The target is a bacterial protein of the MoaD/ThiS family, a group of small sulfur carriers with a ubiquitin-like fold. The binder is a nanobody.

Target sequence: MKVSVHAFANLRDYAPAGGGKFELALADGATVADLLTALRIPAAVEAVMLVNGRRADTATRLSSDDEVTLFPPMEGG

Starting nanobody: EVQLVESGGGLVQAGESLRLSCAASGSTSSIFMMGWYRQPPGKQREGVAAIAPHDFPMYAESVKGRFAISKANAKNTVYLQMNSLRPEDTAVYYCKVEDDYGGYWGQGTQVTVSS

Co-folded model of the target and the binder:
Amino acid sequence: MKVSVHAFANLRDYAPAGGGKFELALADGATVADLLTALRIPAAVEAVMLVNGRRADTATRLSSDDEVTLFPPMEGG
Amino acid sequence: EVQLVESGGGLVQAGESLRLSCAASGSTSSIFMMGWYRQPPGKQREGVAAIAPHDFPMYAESVKGRFAISKANAKNTVYLQMNSLRPEDTAVYYCKVEDDYGGYWGQGTQVTVSS
């Protein structure tokens, strides 16, 4: 299956072609955790994750043509 | 280049409300996050609230339930409604926006909450 990914700020450093917006091929039944692994995003890098505009976690299951958004949490406070 | 115009600060009593606004102009088409940070006297700047992609709101724990962030997309303007203000909310409040090229900060507006 394929998903669309939009990475912002420092999460763009993990995008394949240096752009923040790209498609990613994943195995059927993949989760957000599998997506983070495929992008080689270290566990120490904090990210807020949205799937189709809704808050997700690493256990959230993905479907073909899902839109995944990655951005850092707000610093401090 | 992005330019920010902040307004709405002032001196109020504990328990009162203020509304901050921040209008972005210039090269605004790539802005993906708009929000507010604050610097209390003698302390490091800390995040307060932001609107992230898909209009996803984020809040510091200390302000949840009291502050509300909103955005008028057609005007590239973010608002911070600050209710039930406390003396510890006293700070210089800074608007911050982020785009593809970096982060931009406002000049800051003073909010002072007296007991």
């Amino acid at each position: 299956m394929k998903v669309s990914v939009h990475a912002f700020a420092n999460l763009r450093d993990y995008a394949p072609a240096g752009g923040g917006k790209f498609e990613l091929a994943l195995a059927d039944g993949a989760t957000v955790a599998d997506l983070l692994t495929a992008l080689r995003i270290p566990a120490a890098v904090e990210a807020v994750m949205l799937v189709n505009g809704r808050r997700a976690d690493t256990a959230t299951r993905l479907s073909s043509d899902d839109e995944v958004t990655l951005f850092p949490p707000m610093e401090g406070g | 280049e992005v330019q920010l115009v902040e307004s709405g600060g002032g001196l109020v009593q504990a328990g009162e409300s203020l509304r901050l606004s921040c209008a972005a102009s210039g090269s605004t088409s790539s802005i993906f996050m708009m929000g507010w940070y604050r610097q209390p006297p003698g302390k490091q700047r800390e995040g307060v609230a932001a609107i992230a992609p898909h209009d996803f709101p984020m809040y510091a724990e200390s302000v949840k339930g009291r502050f509300a962030i909103s955005k008028a997309n057609a005007k590239n303007t973010v608002y911070l409604q600050m209710n039930s203000l406390r003396p510890e909310d006293t700070a210089v409040y800074y608007c911050k926006v982020e785009d593809d090229y970096g982060g931009y900060w406002g000049q800051g507006t003073q909010v002072t909450v007296s007991s």

The site spans the target's strands and neighbouring loops, where Phe8, Leu50, Phe71 and Met74 offer hydrophobic surface, with polar residues such as His6, Arg12 and Glu67 around them. The starting nanobody meets it mainly through CDR2, helped by its Phe32 in CDR1 and Tyr37 in the framework. Numbering is sequential along each chain, with no antibody scheme applied.

All structures and binding effects here are computed, and none has been measured in a laboratory. Each trial is made on, and compared with, the working design, the best one so far.

What does G102E do in CDR3?

Prediction: Computed binding goes up. Neither glycine nor glutamate makes steady contact with the target here, so the contacts do not explain the gain. Glu102 enters the working design.

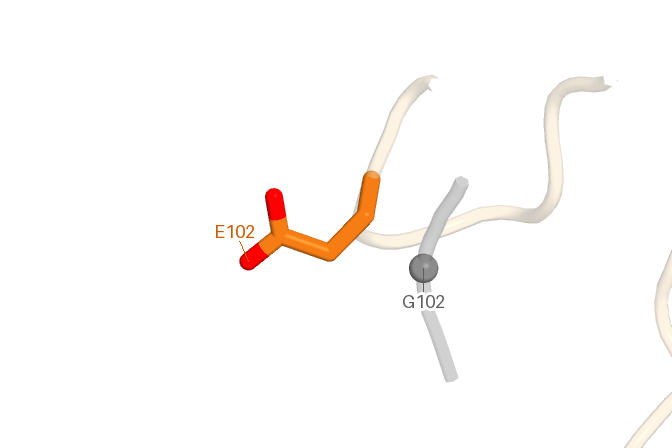
G102E, with no target residue near enough to draw; close-ups show old side chains in gray, new ones in orange and target residues in blue. The close-ups each come from a single predicted structure, whose polar contacts are dashed; the text goes by what most predictions agree on, which may be fewer bonds.

How does CDR2 respond to A52Y + P53I + H54Y + F56Y?

Prediction: Affinity falls sharply, and the nanobody cannot be placed reliably. The original residues cover the target's Phe8, Leu50 and Phe71, and the binder's His54 hydrogen-bonds to target Thr69. Enlarging them all may overcrowd the loop, but no single change can be blamed.

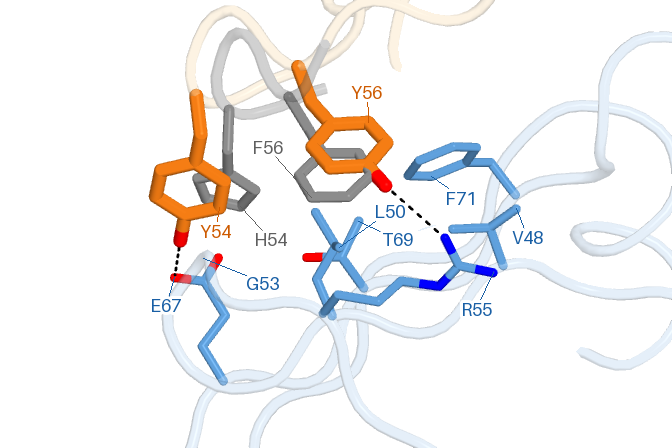
H54Y and F56Y beside target Leu50, Arg55, Thr69 and Phe71.

What follows from F32Y + A50K + A52F + Y101K?

Prediction: The modelled interaction gets much weaker. Tyr32 keeps the old phenylalanine's contacts, and Phe52 adds target Met74 to its contact with Phe71. However, Lys50 puts a charge against hydrophobic Met74, a plausible cost, and the binder's Asp100 loses its hydrogen bond to the target's Ala9 backbone.

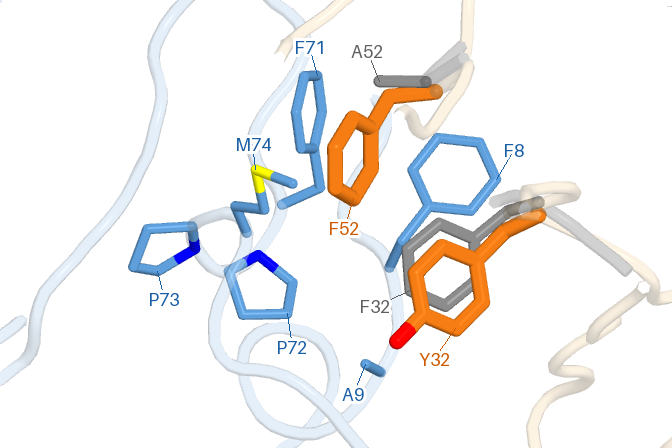
F32Y and A52F near target Phe8, Ala9, Phe71 and Met74.

What about A52Y alone?

Prediction: The change is neutral. Like alanine, tyrosine rests on target Phe71, and it also packs against Met74 and hydrogen-bonds to its backbone. Meanwhile the binder's Ala50 leaves Met74 and its Met58 leaves Phe71, so gains and losses may cancel. The change is not kept.

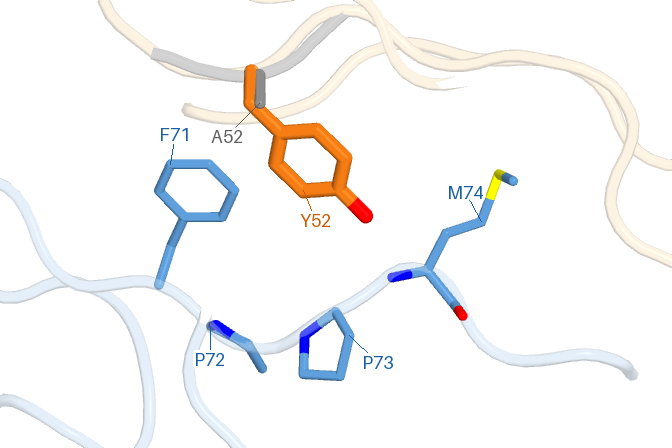
A52Y with target Phe71, Pro72, Pro73 and Met74.

What happens with F32Y + A52Y + M58A + G103D?

Prediction: Affinity rises, and the nanobody settles into a different pose. Position 32 trades target Ala9 and Pro72 for His6 and Lys21 while staying on Phe8. Tyr52 bridges target Phe8 and Phe71, and the small Ala58 only grazes Phe71 and Met74, where methionine packed. In CDR3, Asp103 forms a salt bridge with target Arg12, where glycine had no steady partner.

The binder's Met33 also gains Phe8, and its His54 now hydrogen-bonds to target Glu67. Aromatic packing flanked by polar links seems to suit this surface, though the credit belongs to the set. All four changes join the working design.

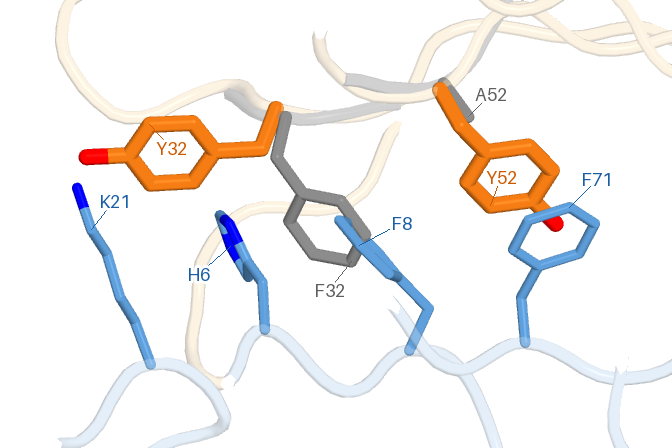
F32Y and A52Y by target His6, Phe8, Lys21 and Phe71, with the old binder laid onto the new pose.

How does E102P affect CDR3?

Prediction: Computed binding goes down. Glutamate only brushes target Arg12, and proline makes no steady contact. The nearby binder residue Asp100 loses its hydrogen bonds to target His6 and Gly20, suggesting that proline's restricted backbone reshapes the loop. Glu102 stays.

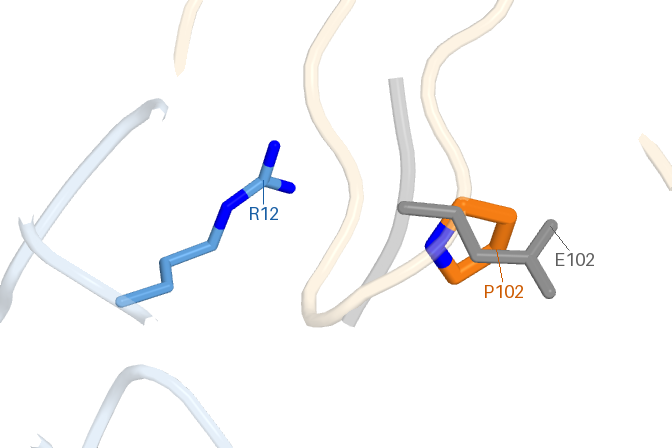
E102P near target Arg12.

What is the effect of S29F + F56Y + P57I + D100S?

Prediction: The set is beneficial. Tyr56 lies on target Leu50 and Phe71 as phenylalanine did, and Ser100 preserves aspartate's hydrogen bonds to target His6 and the Gly20 backbone. Positions 29 and 57 have no steady target contact before or after. These unchanged contacts leave the gain unexplained. All four changes are carried forward.

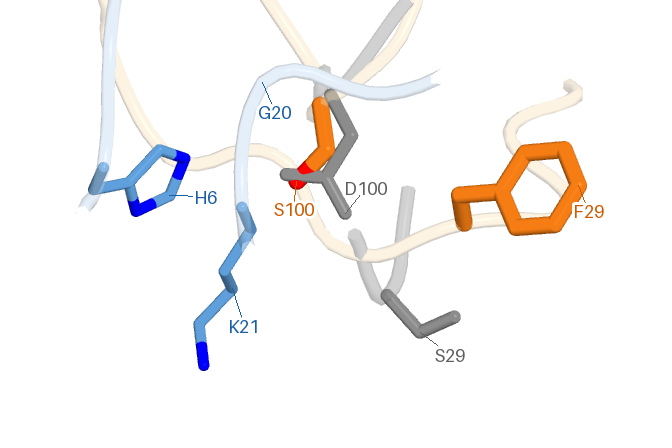
D100S and S29F, with target His6, Gly20 and Lys21.

What does reversing a charge with D103R do?

Prediction: Affinity is much lower. Arginine packs against target Ala9 and Arg12 and hydrogen-bonds to the Ala9 backbone, but the salt bridge gives way to positive charges sitting close together. Because this change is made alone, it is the clearest evidence that charge matters opposite Arg12. Asp103 remains.

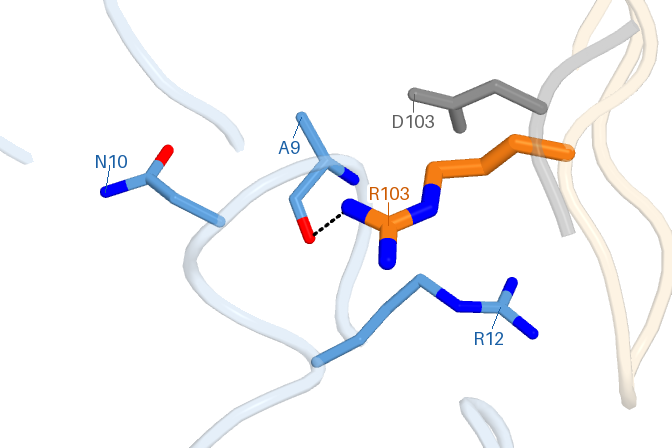
D103R beside target Ala9, Asn10 and Arg12.

How does the design fare with M33T + H54N + Y56A + D103E?

Prediction: The modelled interaction gets far weaker, with no trustworthy pose. Smaller side chains replace those that meet target Phe8, Glu67, Leu50 and Phe71, and the acid facing Arg12 grows longer. Lost hydrophobic packing is a likely contributor, but the effects cannot be separated.

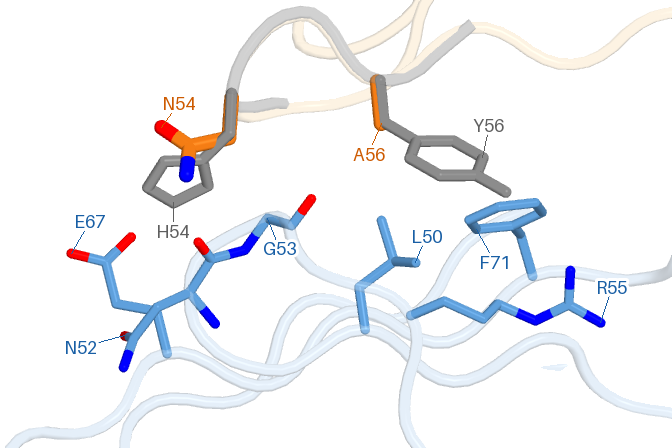
H54N and Y56A by target Leu50, Glu67 and Phe71, with the variant laid onto the earlier pose.

What comes of the larger ring in Y52W?

Prediction: Affinity falls. Tryptophan touches target Phe8 and Phe71 just as tyrosine does, so its bulk finds no new partner. Elsewhere the binder's Tyr56 gains a hydrogen bond to target Arg55, while its Tyr32 loses target Lys21. The ring may nudge its neighbours, though the contacts give no clear cause. Tyr52 stays.

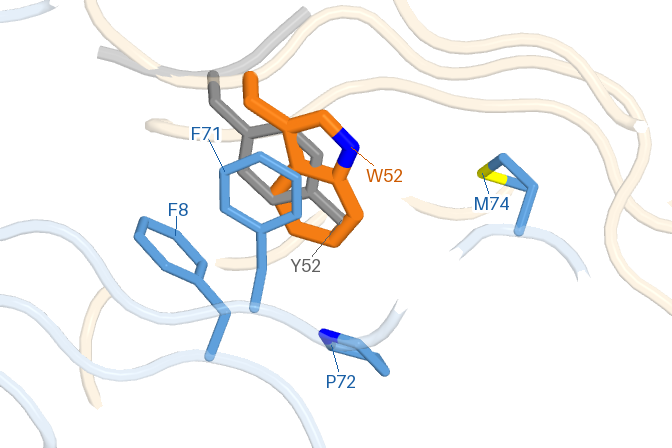
Y52W with target Phe8, Phe71, Pro72 and Met74.

Where does P53I + H54G + Y56F + S100D lead?

Prediction: Computed binding drops steeply, and the placement becomes uncertain. Phe56 and Asp100 both belonged to earlier working designs, so suspicion falls on the other changes. Replacing Pro53, which rests on target Phe8, may loosen CDR2, and Gly54 has no side chain to offer target Glu67.

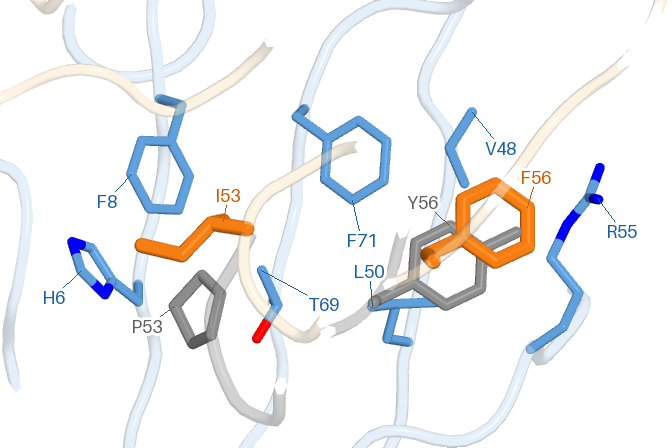
Y56F and P53I near target Phe8, Leu50, Thr69 and Phe71.

What results from Y32F + A58M + S100D + D103A?

Prediction: The combination is strongly deleterious, and the pose moves. Phe32 returns to target Ala9, giving up His6 and Lys21, while Met58 packs on target Met74. Ala103 loses the salt bridge to Arg12, and Asp100 takes it over, leaving target His6 and Gly20. The binder's Met33 and Tyr52 both slip off Phe8. A salt bridge to Arg12 is apparently not enough by itself.

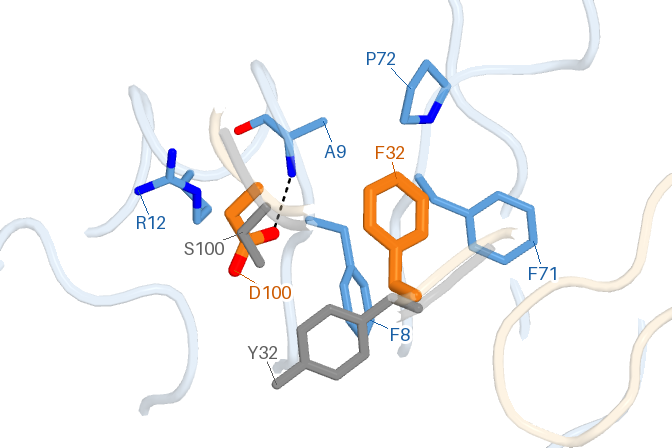
S100D and Y32F by target Phe8, Ala9 and Arg12, with the old binder laid onto the new pose.

What does Y59H do in CDR2?

Prediction: Affinity is essentially unchanged. Either ring makes only glancing contact with target Met74, so this position probably contributes little. The working design keeps Tyr59.

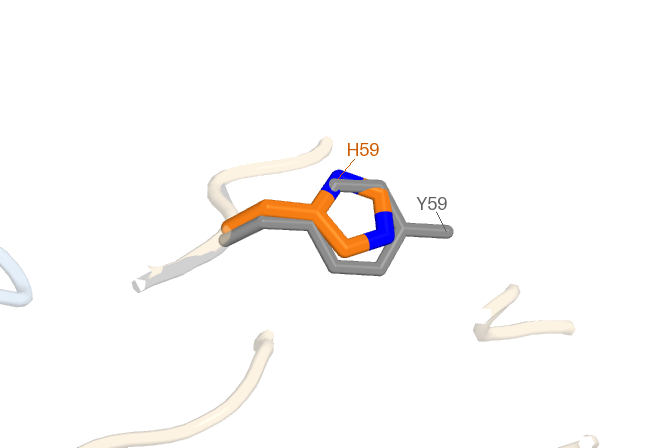
Y59H, with no target residue close enough to draw.

How does Y32L + Y52K + S100Y + D103E turn out?

Prediction: Affinity is far lower, and no dependable pose emerges. The set removes the tyrosines that meet target Phe8, puts lysine where a ring lay on Phe71, adds bulk beside target Gly20 and lengthens the acid facing Arg12. Any of these could contribute, so glutamate at 103 cannot be judged separately.

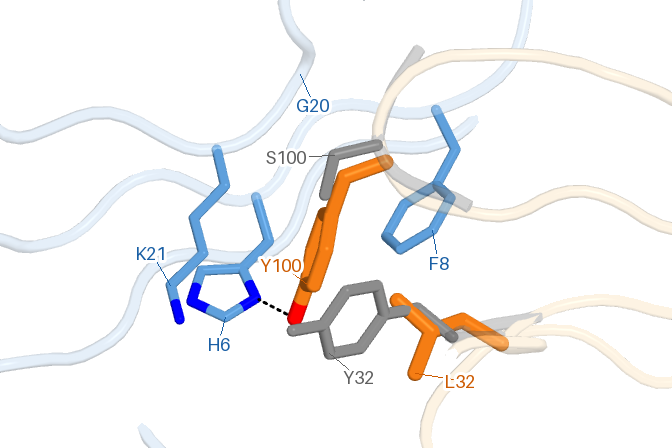
S100Y and Y32L near target His6, Phe8, Gly20 and Lys21.

What happens under Y32F + S100D + E102G + D103S?

Prediction: Computed binding goes down a long way as the pose shifts. Phe32 again sits on target Phe8 and Ala9, and Asp100 exchanges His6 and Gly20 for a backbone hydrogen bond to Arg12. Gly102 and Ser103 have no steady contacts, and the binder's Met33 and Tyr52 leave Phe8. This resembles the earlier trial containing Y32F, hinting that Tyr32 and Asp103 help hold the working pose.

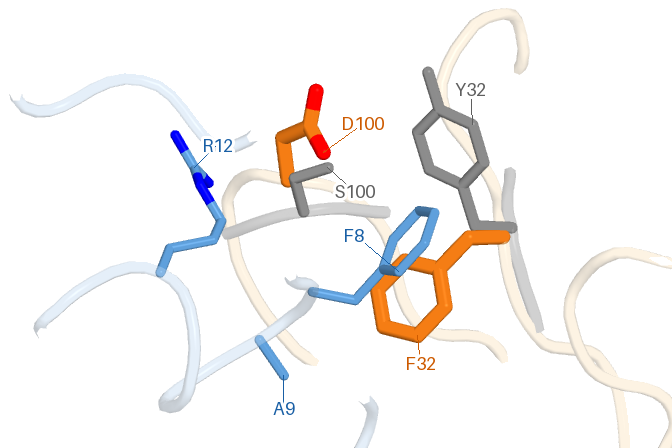
Y32F and S100D by target Phe8, Ala9 and Arg12, with the old binder laid onto the new pose.

And Y32V + S100N + E102Y + D103L?

Prediction: The modelled interaction weakens greatly. The shorter Val32 keeps target Phe8 but misses His6 and Lys21. Asn100 retains the backbone link to Gly20 and gains one to Arg12, but loses His6. Tyr102, like glutamate, only skims Arg12, and Leu103 lies against it without a countercharge. Nonpolar contact seems a poor substitute for the salt bridge, although the loss is shared with the other changes.

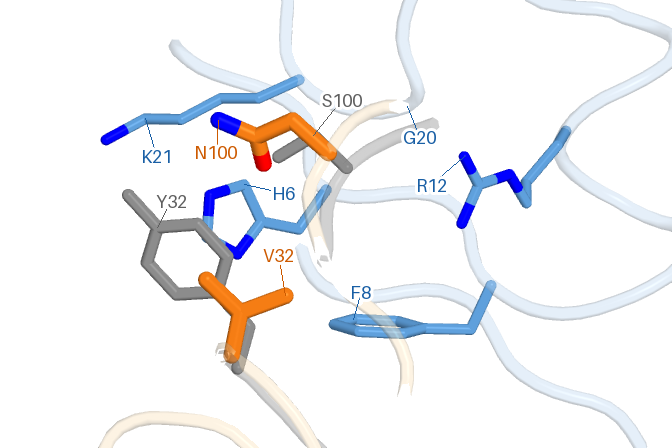
S100N and Y32V with target His6, Phe8, Arg12, Gly20 and Lys21.

What does removing a hydroxyl with S100A do?

Prediction: Computed binding holds about level. Alanine loses serine's hydrogen bond to target His6 but keeps the backbone-to-backbone bond with Gly20. The side-chain bond therefore looks dispensable. With nothing gained, Ser100 stays.

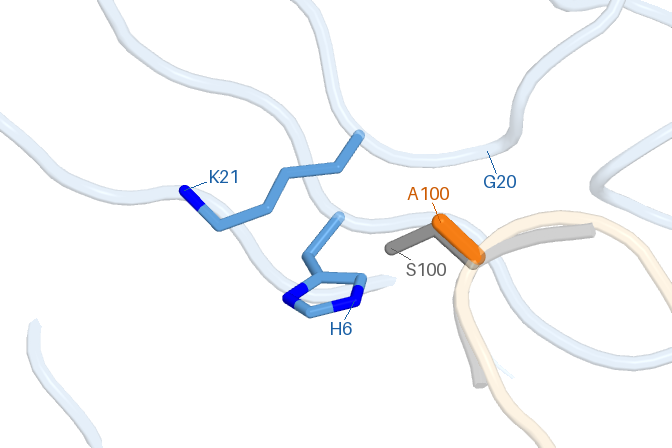
S100A beside target His6, Gly20 and Lys21.

What is the outcome of Y52P?

Prediction: The change is highly deleterious. Proline touches target Leu50 and Phe71 but no longer reaches Phe8. The binder's Tyr32 also loses target Lys21, and its His54 loses target Asn52. New contacts with Phe71 and Met74 do not compensate, probably because proline both removes the bridging ring and constrains CDR2.

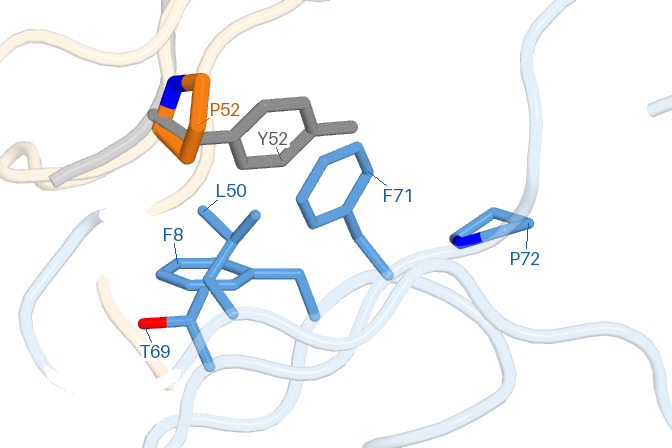
Y52P near target Phe8, Leu50 and Phe71.

What does M33Y + A58F + S100T + D103Q bring?

Prediction: Affinity falls heavily, with a shifted pose. Position 33 leaves target Phe8 and merely grazes Met74, where Phe58 now packs. Thr100 swaps His6 and Gly20 for a backbone hydrogen bond to Arg12, and uncharged Gln103 has no steady partner. The binder's Tyr52 also loses Phe8. Contact around Met74 again seems unable to replace what is lost.

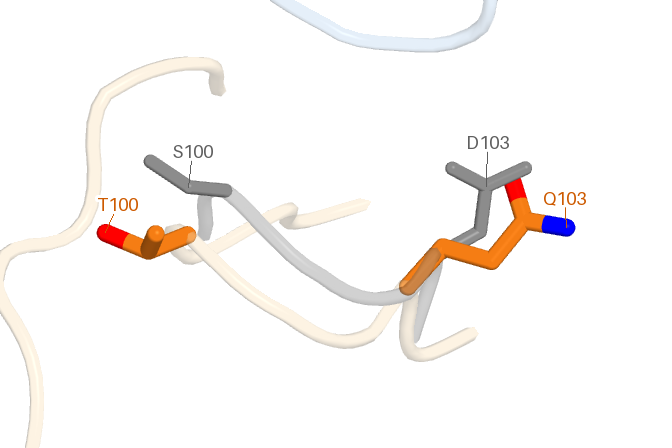
S100T and D103Q, with the old binder laid onto the new pose and no target residue close enough to draw.

The best design overall carries S29F + F32Y + A52Y + F56Y + P57I + M58A + D100S + G102E + G103D. Its predicted affinity is much higher than the starting nanobody's, and its interface is modelled with confidence.

Final nanobody: EVQLVESGGGLVQAGESLRLSCAASGSTFSIYMMGWYRQPPGKQREGVAAIYPHDYIAYAESVKGRFAISKANAKNTVYLQMNSLRPEDTAVYYCKVEDSYEDYWGQGTQVTVSS

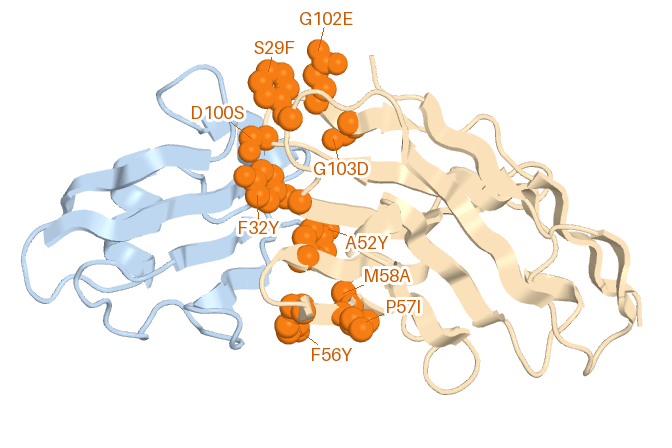
The final complex, with the target in pale blue, the binder in pale orange and side chains that differ from the start as orange spheres.

The predictions favor a binder that covers the target's hydrophobic patch. Binder Tyr32, Met33, Tyr52 and Pro53 gather around target Phe8, with Tyr52 extending to Phe71 and an aromatic ring at 56 covering Leu50 and Phe71. In this pose, tyrosine at 52 does better than tryptophan or proline.

Around that patch, they favor complementary polar groups: binder Glu98 and Asp103 form salt bridges with target Arg12, and binder His54 hydrogen-bonds to target Glu67. Position 100 bonds to target Gly20 through its backbone, and either serine or alanine serves there. The predictions argue against a positive charge at 103, proline at 52 or 102, and sets of changes that trade the hold on Phe8 for more contact with Met74.